# A minibinder against a phytocyanin domain-containing protein

The starting design was an 85-residue minibinder against a phytocyanin domain-containing protein from Sordariomycetes.

Target sequence: MQMHMGLVAAIAIAAARAAVHKIDVGKGGRTYTPDVVKAEKGDVLEFRFVGGIHDAVTGDMSRPCQPAARKDGAFSSGVFKGSPSTSEVFKVTVDSKDPMMVYCSVGMHCSDGMVMVINPTADSSLDAFKAAAKGKDGKSPGGAFGGQLGSPSV

Starting binder: MLTKKEIKKKILKIAEELKDVKDAKELKKLLKERVKKLTTDNYEAKINPLPMSQGEPYNLFMVKDKKTGKYDEFDSESDAENVEQ

This is the structural model for those sequences.
């Protein structure tokens, strides 16, 4: 009886499937599309650099346009020169449902509103992050971490 | 008095003059020093060295109008062909 219950629980867990959230970076301007994502733990964020010169970096509402502390879940894609026919994407596995602030560290893109929010709350909204970012120069974390390069999902 | 376009042309000339500098840290230092000297009362000139996900370092240049806050961003490769206008 205990082994059957354990096996059933393992099967049920394996039946849960991670979603892939596709995010176009630089589509039609200094933007993330979409710029709000609701994701579950285990989901994959797929940053597709389709235009311009951009990155995707975890940020911090209290220090806008600066990298978040290097903790679990923090990431930086490194900079991409985007292409509509991009052959390589930056993939991040979501490790919690906590809000994540994301910004572009290139030039004044963050100041100009190039930000996104994963799992927003009332205190961690897209509009709040854009307002906090206004007038701030982007600070680069110095390279890629917290994710992996891969092929675009179909 | 230098125009925004003239400052952009001078930046691209500096980038061309330094194209054979192979050490990325030295290239960044030399570009930063020479480009900053092109700042005038009306325009700020600077580089943004970018940590590319893969490949070689990439230097993004900026010329900003200090009065309006409007700015151009450009690189040595694609904008060099467009600056000739």
């Amino acid at each position: 009886m205990q082994m059957h219950m354990g096996l059933v629980a393992a099967i049920a867990i394996a039946a849960a499937r991670a979603a892939v959230h596709k995010i176009d970076v630089g589509k039609g301007g200094r933007t993330y599309t979409p710029d709000v994502v609701k994701a579950e733990k285990g989901d994959v964020l797929e940053f597709r650099f389709v235009g311009g010169i951009h990155d995707a970096v975890t940020g911090d509402m209290s220090r806008p346009c600066q990298p978040a502390a290097r903790k679990d879940g923090a990431f930086s894609s490194g900079v991409f020169k985007g292409s509509p026919s991009t052959s390589e994407v930056f993939k991040v596995t979501v490790d919690s449902k906590d809000p994540m602030m994301v910004y572009c560290s290139v030039g004044m893109h963050c100041s100009d509103g190039m930000v996104m929010v994963i799992n927003p709350t009332a205190d961690s909204s897209l509009d709040a992050f854009k307002a906090a970012a206004k007038g701030k120069d982007g600070k680069s974390p110095g390279g890629a971490f917290g994710g992996q390069l891969g092929s675009p999902s179909v | 008095m230098l125009t925004k376009k003239e400052i952009k042309k001078k930046i691209l000339k500096i980038a061309e003059e330094l194209k054979d500098v192979k050490d990325a840290k030295e290239l960044k230092k030399l570009l930063k020093e020479r480009v900053k000297k092109l700042t005038t009362d009306n325009y700020e000139a600077k580089i943004n060295p970018l940590p590319m996900s893969q490949g070689e370092p990439y230097n993004l240049f900026m010329v900003k109008d200090k009065k309006t806050g409007k700015y151009d961003e450009f690189d040595s490769e694609s904008d060099a062909e467009n600056v000739e206008q």

Residues belong to the binder unless marked as the target's. The loop from Leu50 to Gln54 lay along target residues 77–80, with Pro51 and Ser53 making backbone hydrogen bonds to target Val79. Tyr58 rested against target Ile53 and Lys81. On the third strand, Tyr71 and Glu73 engaged target Arg30, while Asp75, in the following loop, formed a salt bridge with target Lys81.

All structures and outcomes here are computed predictions, and real binding may differ.

## Design 1: Asn59→Phe/Met62→Lys/Glu84→Leu

Asn59→Phe/Met62→Lys/Glu84→Leu came out ahead in the prediction and became the baseline. These positions, on the second strand and third helix, had no lasting contact with the target before or after. Tyr71 traded target Arg30 and Asp112 for target Asp137, but the contacts neither explain the gain nor single out an edit.

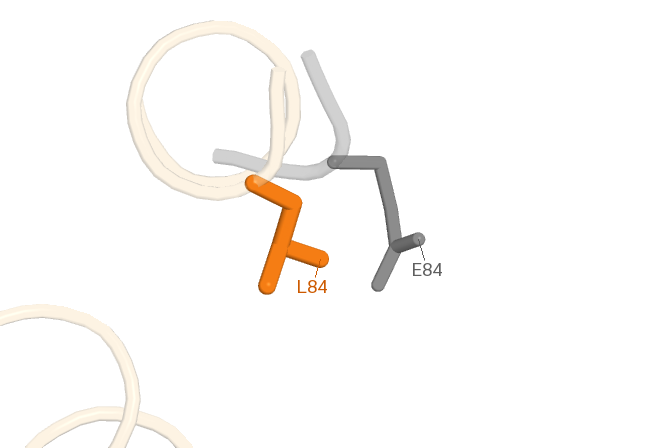
Glu84→Leu, with the old binder laid onto the new pose and no target residue near enough to draw; close-ups show old side chains in gray, new ones in orange and target residues in blue. Dashes in these pictures mark polar contacts in a single prediction; a bond that most other predictions lack is treated as absent in the text.

## Design 2: Met52→Asp

Met52→Asp was predicted to impair binding. Methionine had lain against target Val79 and Phe80, whereas aspartate only grazed the surface, and Ser53 lost its hydrogen bond to the backbone of target Ser77. A short, charged side chain probably suited this hydrophobic patch poorly.

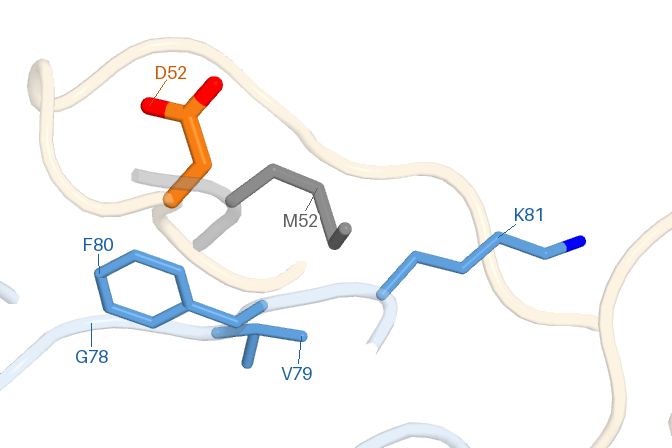
Met52→Asp with target Gly78, Val79, Phe80 and Lys81.

## Design 3: Asp75→Gln

Asp75→Gln ranked worse than the baseline. Both side chains merely brushed target Ile53, so the contacts offer no explanation.

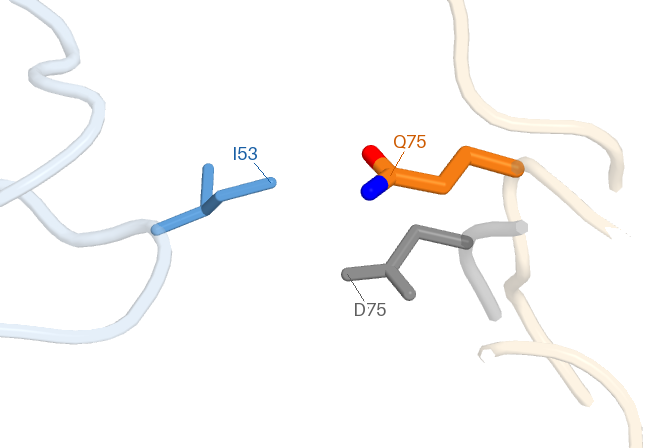
Asp75→Gln with target Ile53.

## Design 4: Leu60→Glu/Asp75→Glu/Glu77→Pro

Leu60→Glu/Asp75→Glu/Glu77→Pro came out behind in the prediction. Glu60, on the second strand, gained a hydrogen bond to the backbone of target Gly107, and Glu75 settled against target Ile53. However, proline removed the salt bridge that Glu77 made with target Lys81 in the baseline. That loss may have outweighed the gains, though the edits were not separated.

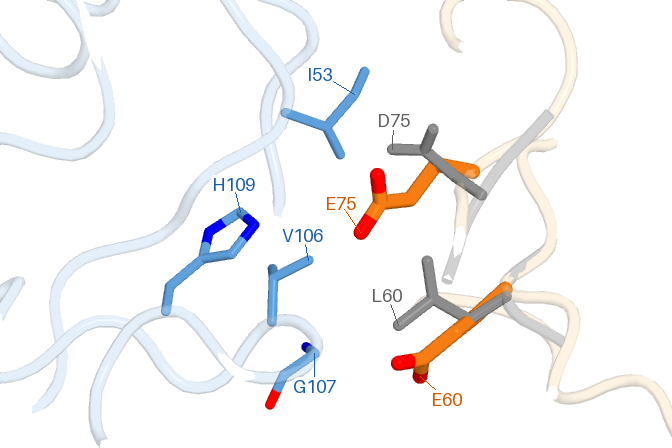
Asp75→Glu and Leu60→Glu with target Ile53, Val106, Gly107 and His109.

## Design 5: Pro51→Ala/Tyr58→Ala

Pro51→Ala/Tyr58→Ala was predicted to be harmful. Proline had contacted target Val79, Gly142 and Gly143; alanine only skimmed target Val79, and the backbone hydrogen bond there disappeared. Ala58 still reached target Ile53. Trimming both side chains together may have loosened the loop.

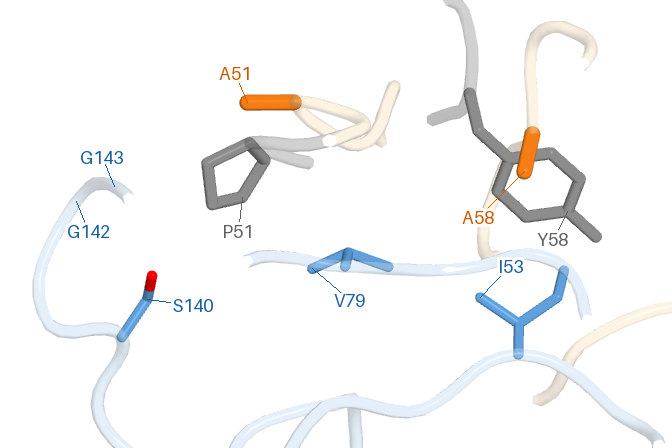
Pro51→Ala and Tyr58→Ala with target Ile53, Val79, Ser140, Gly142 and Gly143.

## Design 6: Glu73→Asp

Glu73→Asp was predicted to improve binding and became the baseline. By this stage, glutamate had simply rested against target Gly107. Aspartate kept that contact and added a salt bridge and a backbone hydrogen bond with target Arg30, plus a hydrogen bond to the backbone of target Met108. Leu50, Met52 and Asp75 also closed onto target Ile53. Being one methylene shorter apparently placed the carboxylate better and let the binder sit more snugly.

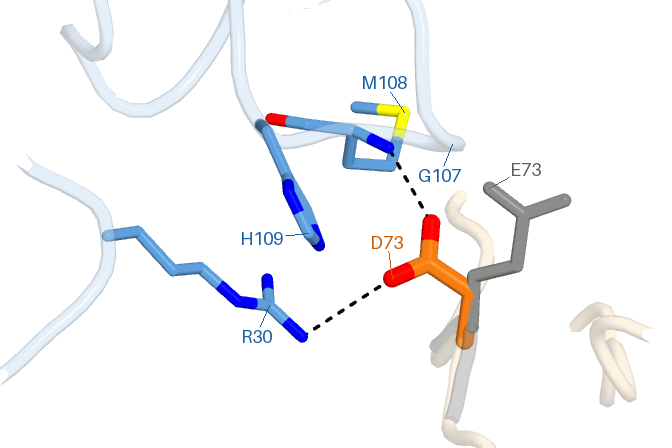
Glu73→Asp with target Arg30, Gly107, Met108 and His109, the old binder laid onto the new pose.

## Design 7: Asp73→Ser/Asp75→Glu/Glu77→Arg

Asp73→Ser/Asp75→Glu/Glu77→Arg ranked far worse. Serine lost the polar network around target Arg30 and Met108, and Arg77 could not pair with the like-charged target Lys81. Glu75 gained a hydrogen bond to target His109, which probably could not make up for the missing salt bridges.

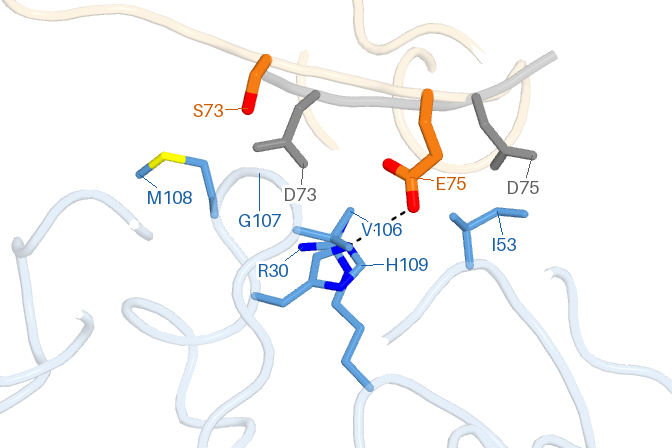
Asp73→Ser and Asp75→Glu with target Arg30, Ile53, Val106, Gly107, Met108 and His109.

## Design 8: Pro51→Phe/Asp79→Asn

With Pro51→Phe/Asp79→Asn, the design fell behind in the prediction. Phenylalanine kept the backbone bond to target Val79 but lay against target Ser140 and Gly142, while Leu50 and Met52 left target Ile53. The bulky ring may have displaced the loop. Asn79, on the third helix, also gave up a faint contact with target Arg30, so the cause is uncertain.

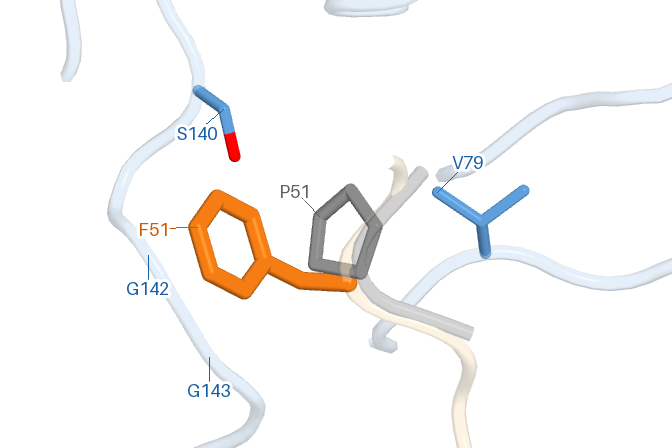
Pro51→Phe with target Val79, Ser140, Gly142 and Gly143.

## Design 9: Asn48→Gln/Pro51→Ala

Asn48→Gln/Pro51→Ala ranked better and was carried forward. Position 48, on the first strand, stayed clear of the target. Ala51 retained the backbone bond to target Val79 and the contact with target Gly142. Leu50 reached target Val106, Asp73 bonded to target His109, and the Ser53 side chain switched from the backbone of target Ser77 to that of target Val79.

Neither edit can be credited alone. Still, alanine was evidently acceptable at position 51, so the setback in design 5 may have come from losing Tyr58 or from that design's different baseline.

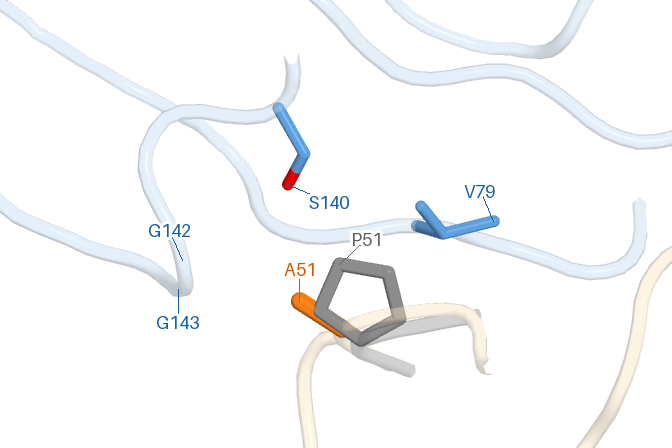
Pro51→Ala with target Val79, Ser140, Gly142 and Gly143.

## Design 10: Leu50→Gln/Glu77→Arg

Leu50→Gln/Glu77→Arg came out far behind, and the prediction could not place the binder reliably. Leucine had nestled among target Ile53, Val79 and Val106, and Glu77 had paired with target Lys81. A polar amide in the hydrophobic cluster and a reversed charge beside the lysine were both plausible causes.

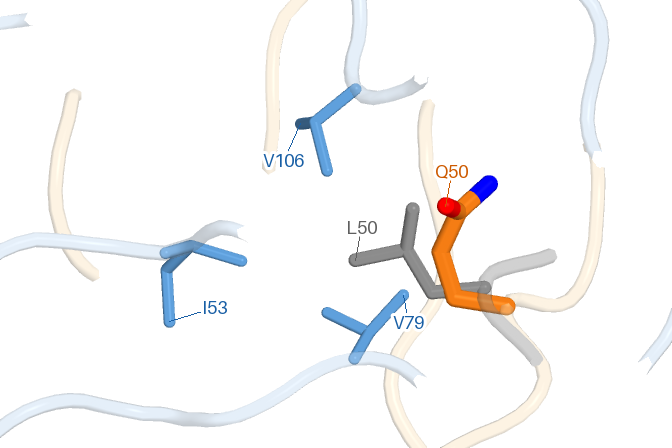
Leu50→Gln with target Ile53, Val79 and Val106.

## Design 11: Ile47→Val

Ile47→Val was predicted to impair binding. Neither side chain on this first-strand position engaged the target, yet Leu50 left target Val106 and the Ser53 side chain reverted to target Ser77. The smaller residue may have altered how the strand supported the binding loop.

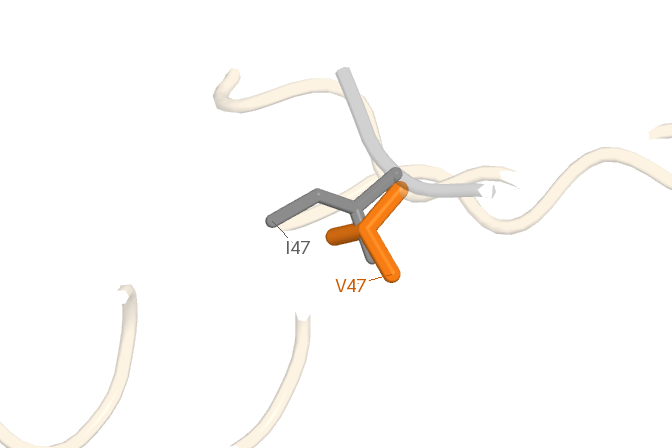
Ile47→Val, with no target residue close enough to draw.

## Design 12: Tyr43→Phe

Tyr43→Phe was predicted to be harmless, ranking about level with the baseline, and was not kept. This first-strand residue stayed off the target with or without its hydroxyl, and the interface merely gained a contact between Met52 and target Ile53.

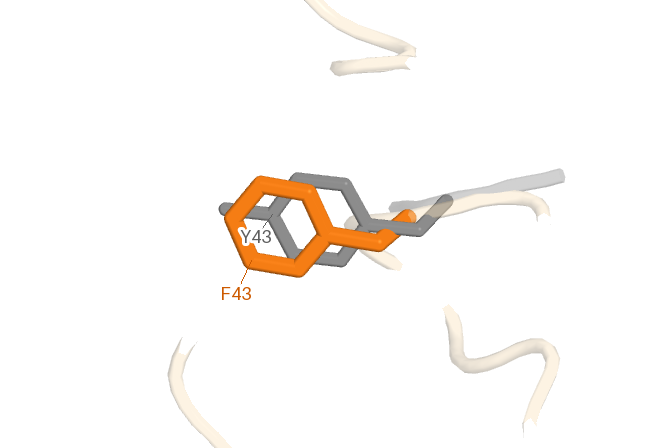
Tyr43→Phe, with no target residue within drawing range.

## Design 13: Ala51→Gly/Asp73→Glu

Ala51→Gly/Asp73→Glu ranked far worse, with no dependable binding arrangement. The edits altered both the loop residue bonded to target Val79 and the aspartate linking target Arg30, Met108 and His109. Glycine may have made the loop too flexible, and glutamate had already been the less favored acid in design 6.

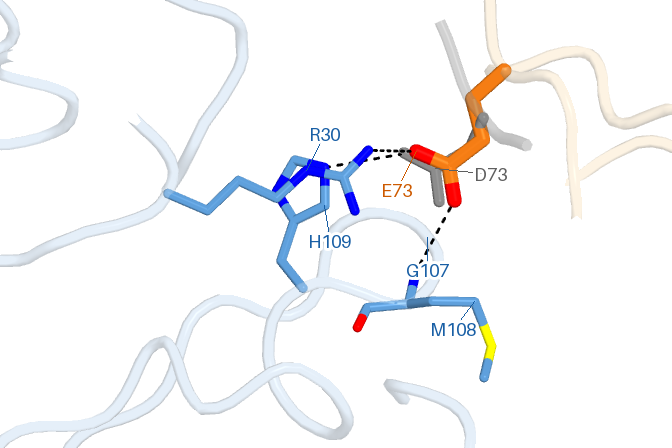
Asp73→Glu with target Arg30, Gly107, Met108 and His109.

## Design 14: Ser53→Met/Gln54→His/Asp73→Tyr

Ser53→Met/Gln54→His/Asp73→Tyr was predicted to impair binding severely. Met53 kept the backbone pairing with target Val79 and reached target Leu149, but lacked serine's hydroxyl bond. Tyr73 leaned on target Gly107 and Met108 without any of aspartate's polar interactions. These losses probably outweighed the new hydrogen bond from His54 to target Glu88.

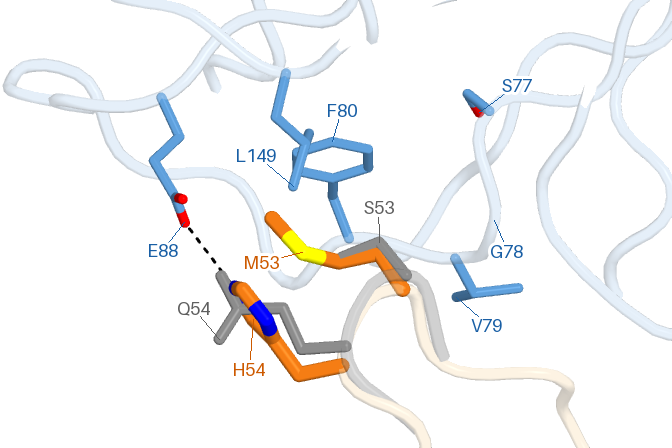
Ser53→Met and Gln54→His with target Ser77, Gly78, Val79, Phe80, Glu88 and Leu149.

## Design 15: Glu77→Gln/Asp79→Met

The prediction put Glu77→Gln/Asp79→Met far behind. Neutral Gln77 lost the salt bridge with target Lys81, and Met79 lost a marginal contact with target Ile53. Lys46 and Gln48 found new polar partners, but Leu50 left target Ile53 and Met52 left target Phe80. Removing the acids may have let the binder slip from its seat.

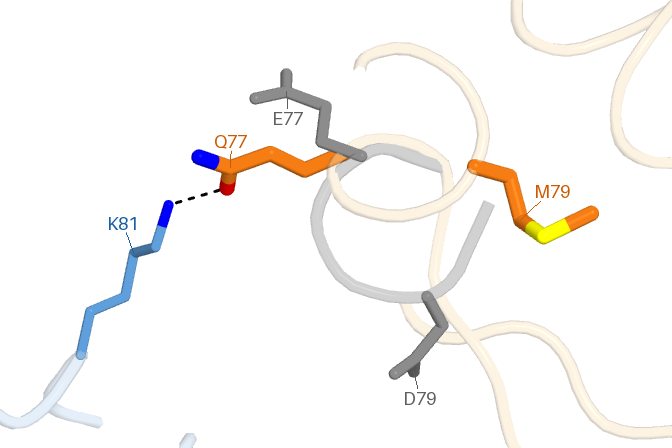
Glu77→Gln and Asp79→Met with target Lys81, the old binder laid onto the new pose.

## Design 16: Asp41→Glu

Asp41→Glu ranked worse. This loop position had no sustained contact with the target in either form. Leu50 lost target Val106, and Ser78 lost its hydrogen bond to the backbone of target Gly52, but why so mild an edit shifted them is unclear.

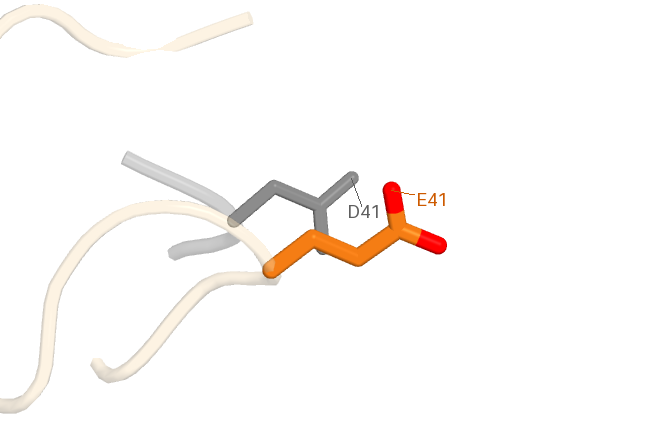
Asp41→Glu, with no target residue near enough to show.

## Design 17: Ser53→Leu

Ser53→Leu was predicted to be very harmful. Leucine preserved the backbone pairing with target Val79 and touched target Phe80 and Leu149, but gave up the hydroxyl bond and the contact with target Gly78. Asp73 also lost target His109. As a lone edit, this suggested that a small hydrogen-bonding side chain suited the position better than hydrophobic bulk.

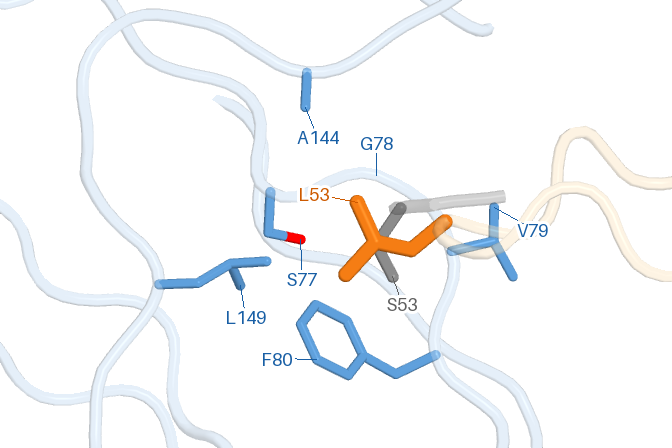
Ser53→Leu with target Ser77, Gly78, Val79, Phe80, Ala144 and Leu149.

## The final design and what the target favors

Design 9 was the best overall, carrying Asn48→Gln/Pro51→Ala/Asn59→Phe/Met62→Lys/Glu73→Asp/Glu84→Leu. It ranked far better than the start, and its interface was predicted with confidence.

Final binder: MLTKKEIKKKILKIAEELKDVKDAKELKKLLKERVKKLTTDNYEAKIQPLAMSQGEPYFLFKVKDKKTGKYDDFDSESDAENVLQ

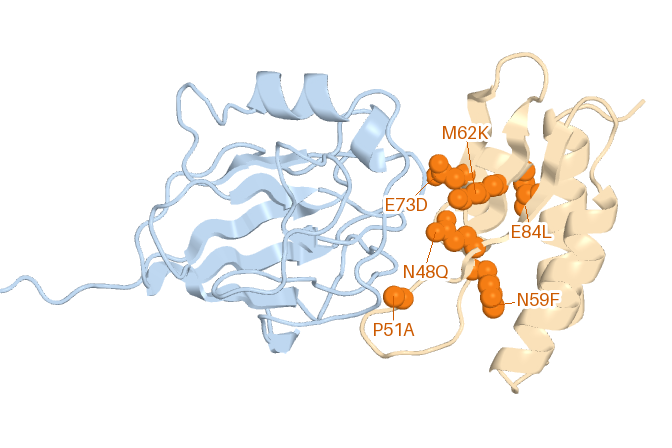
The final complex, with the target in pale blue, the binder in pale orange and side chains that differ from the start as orange spheres.

The predictions favored a loop that paired its backbone with target Val79 through positions 51 and 53. This went with a compact alanine at 51, a serine hydroxyl at 53, and hydrophobic Leu50 and Met52 covering target Ile53, Val79, Phe80 and Val106. Tyr58, Leu60 and Tyr71 extended the contact surface.

They also favored two acids. Asp73, the only gain traced to a single edit, joined target Arg30, Met108 and His109. Glu77 paired with target Lys81, and every design that replaced it ranked worse, though always alongside other edits.

The predictions argued against charge at 52, hydrophobic bulk at 53 and glutamine in place of Asp75. Less certainly, they disfavored a polar residue at 50 and glycine or phenylalanine at 51. Even mild edits away from the interface, at 41 and 47, were predicted to weaken binding.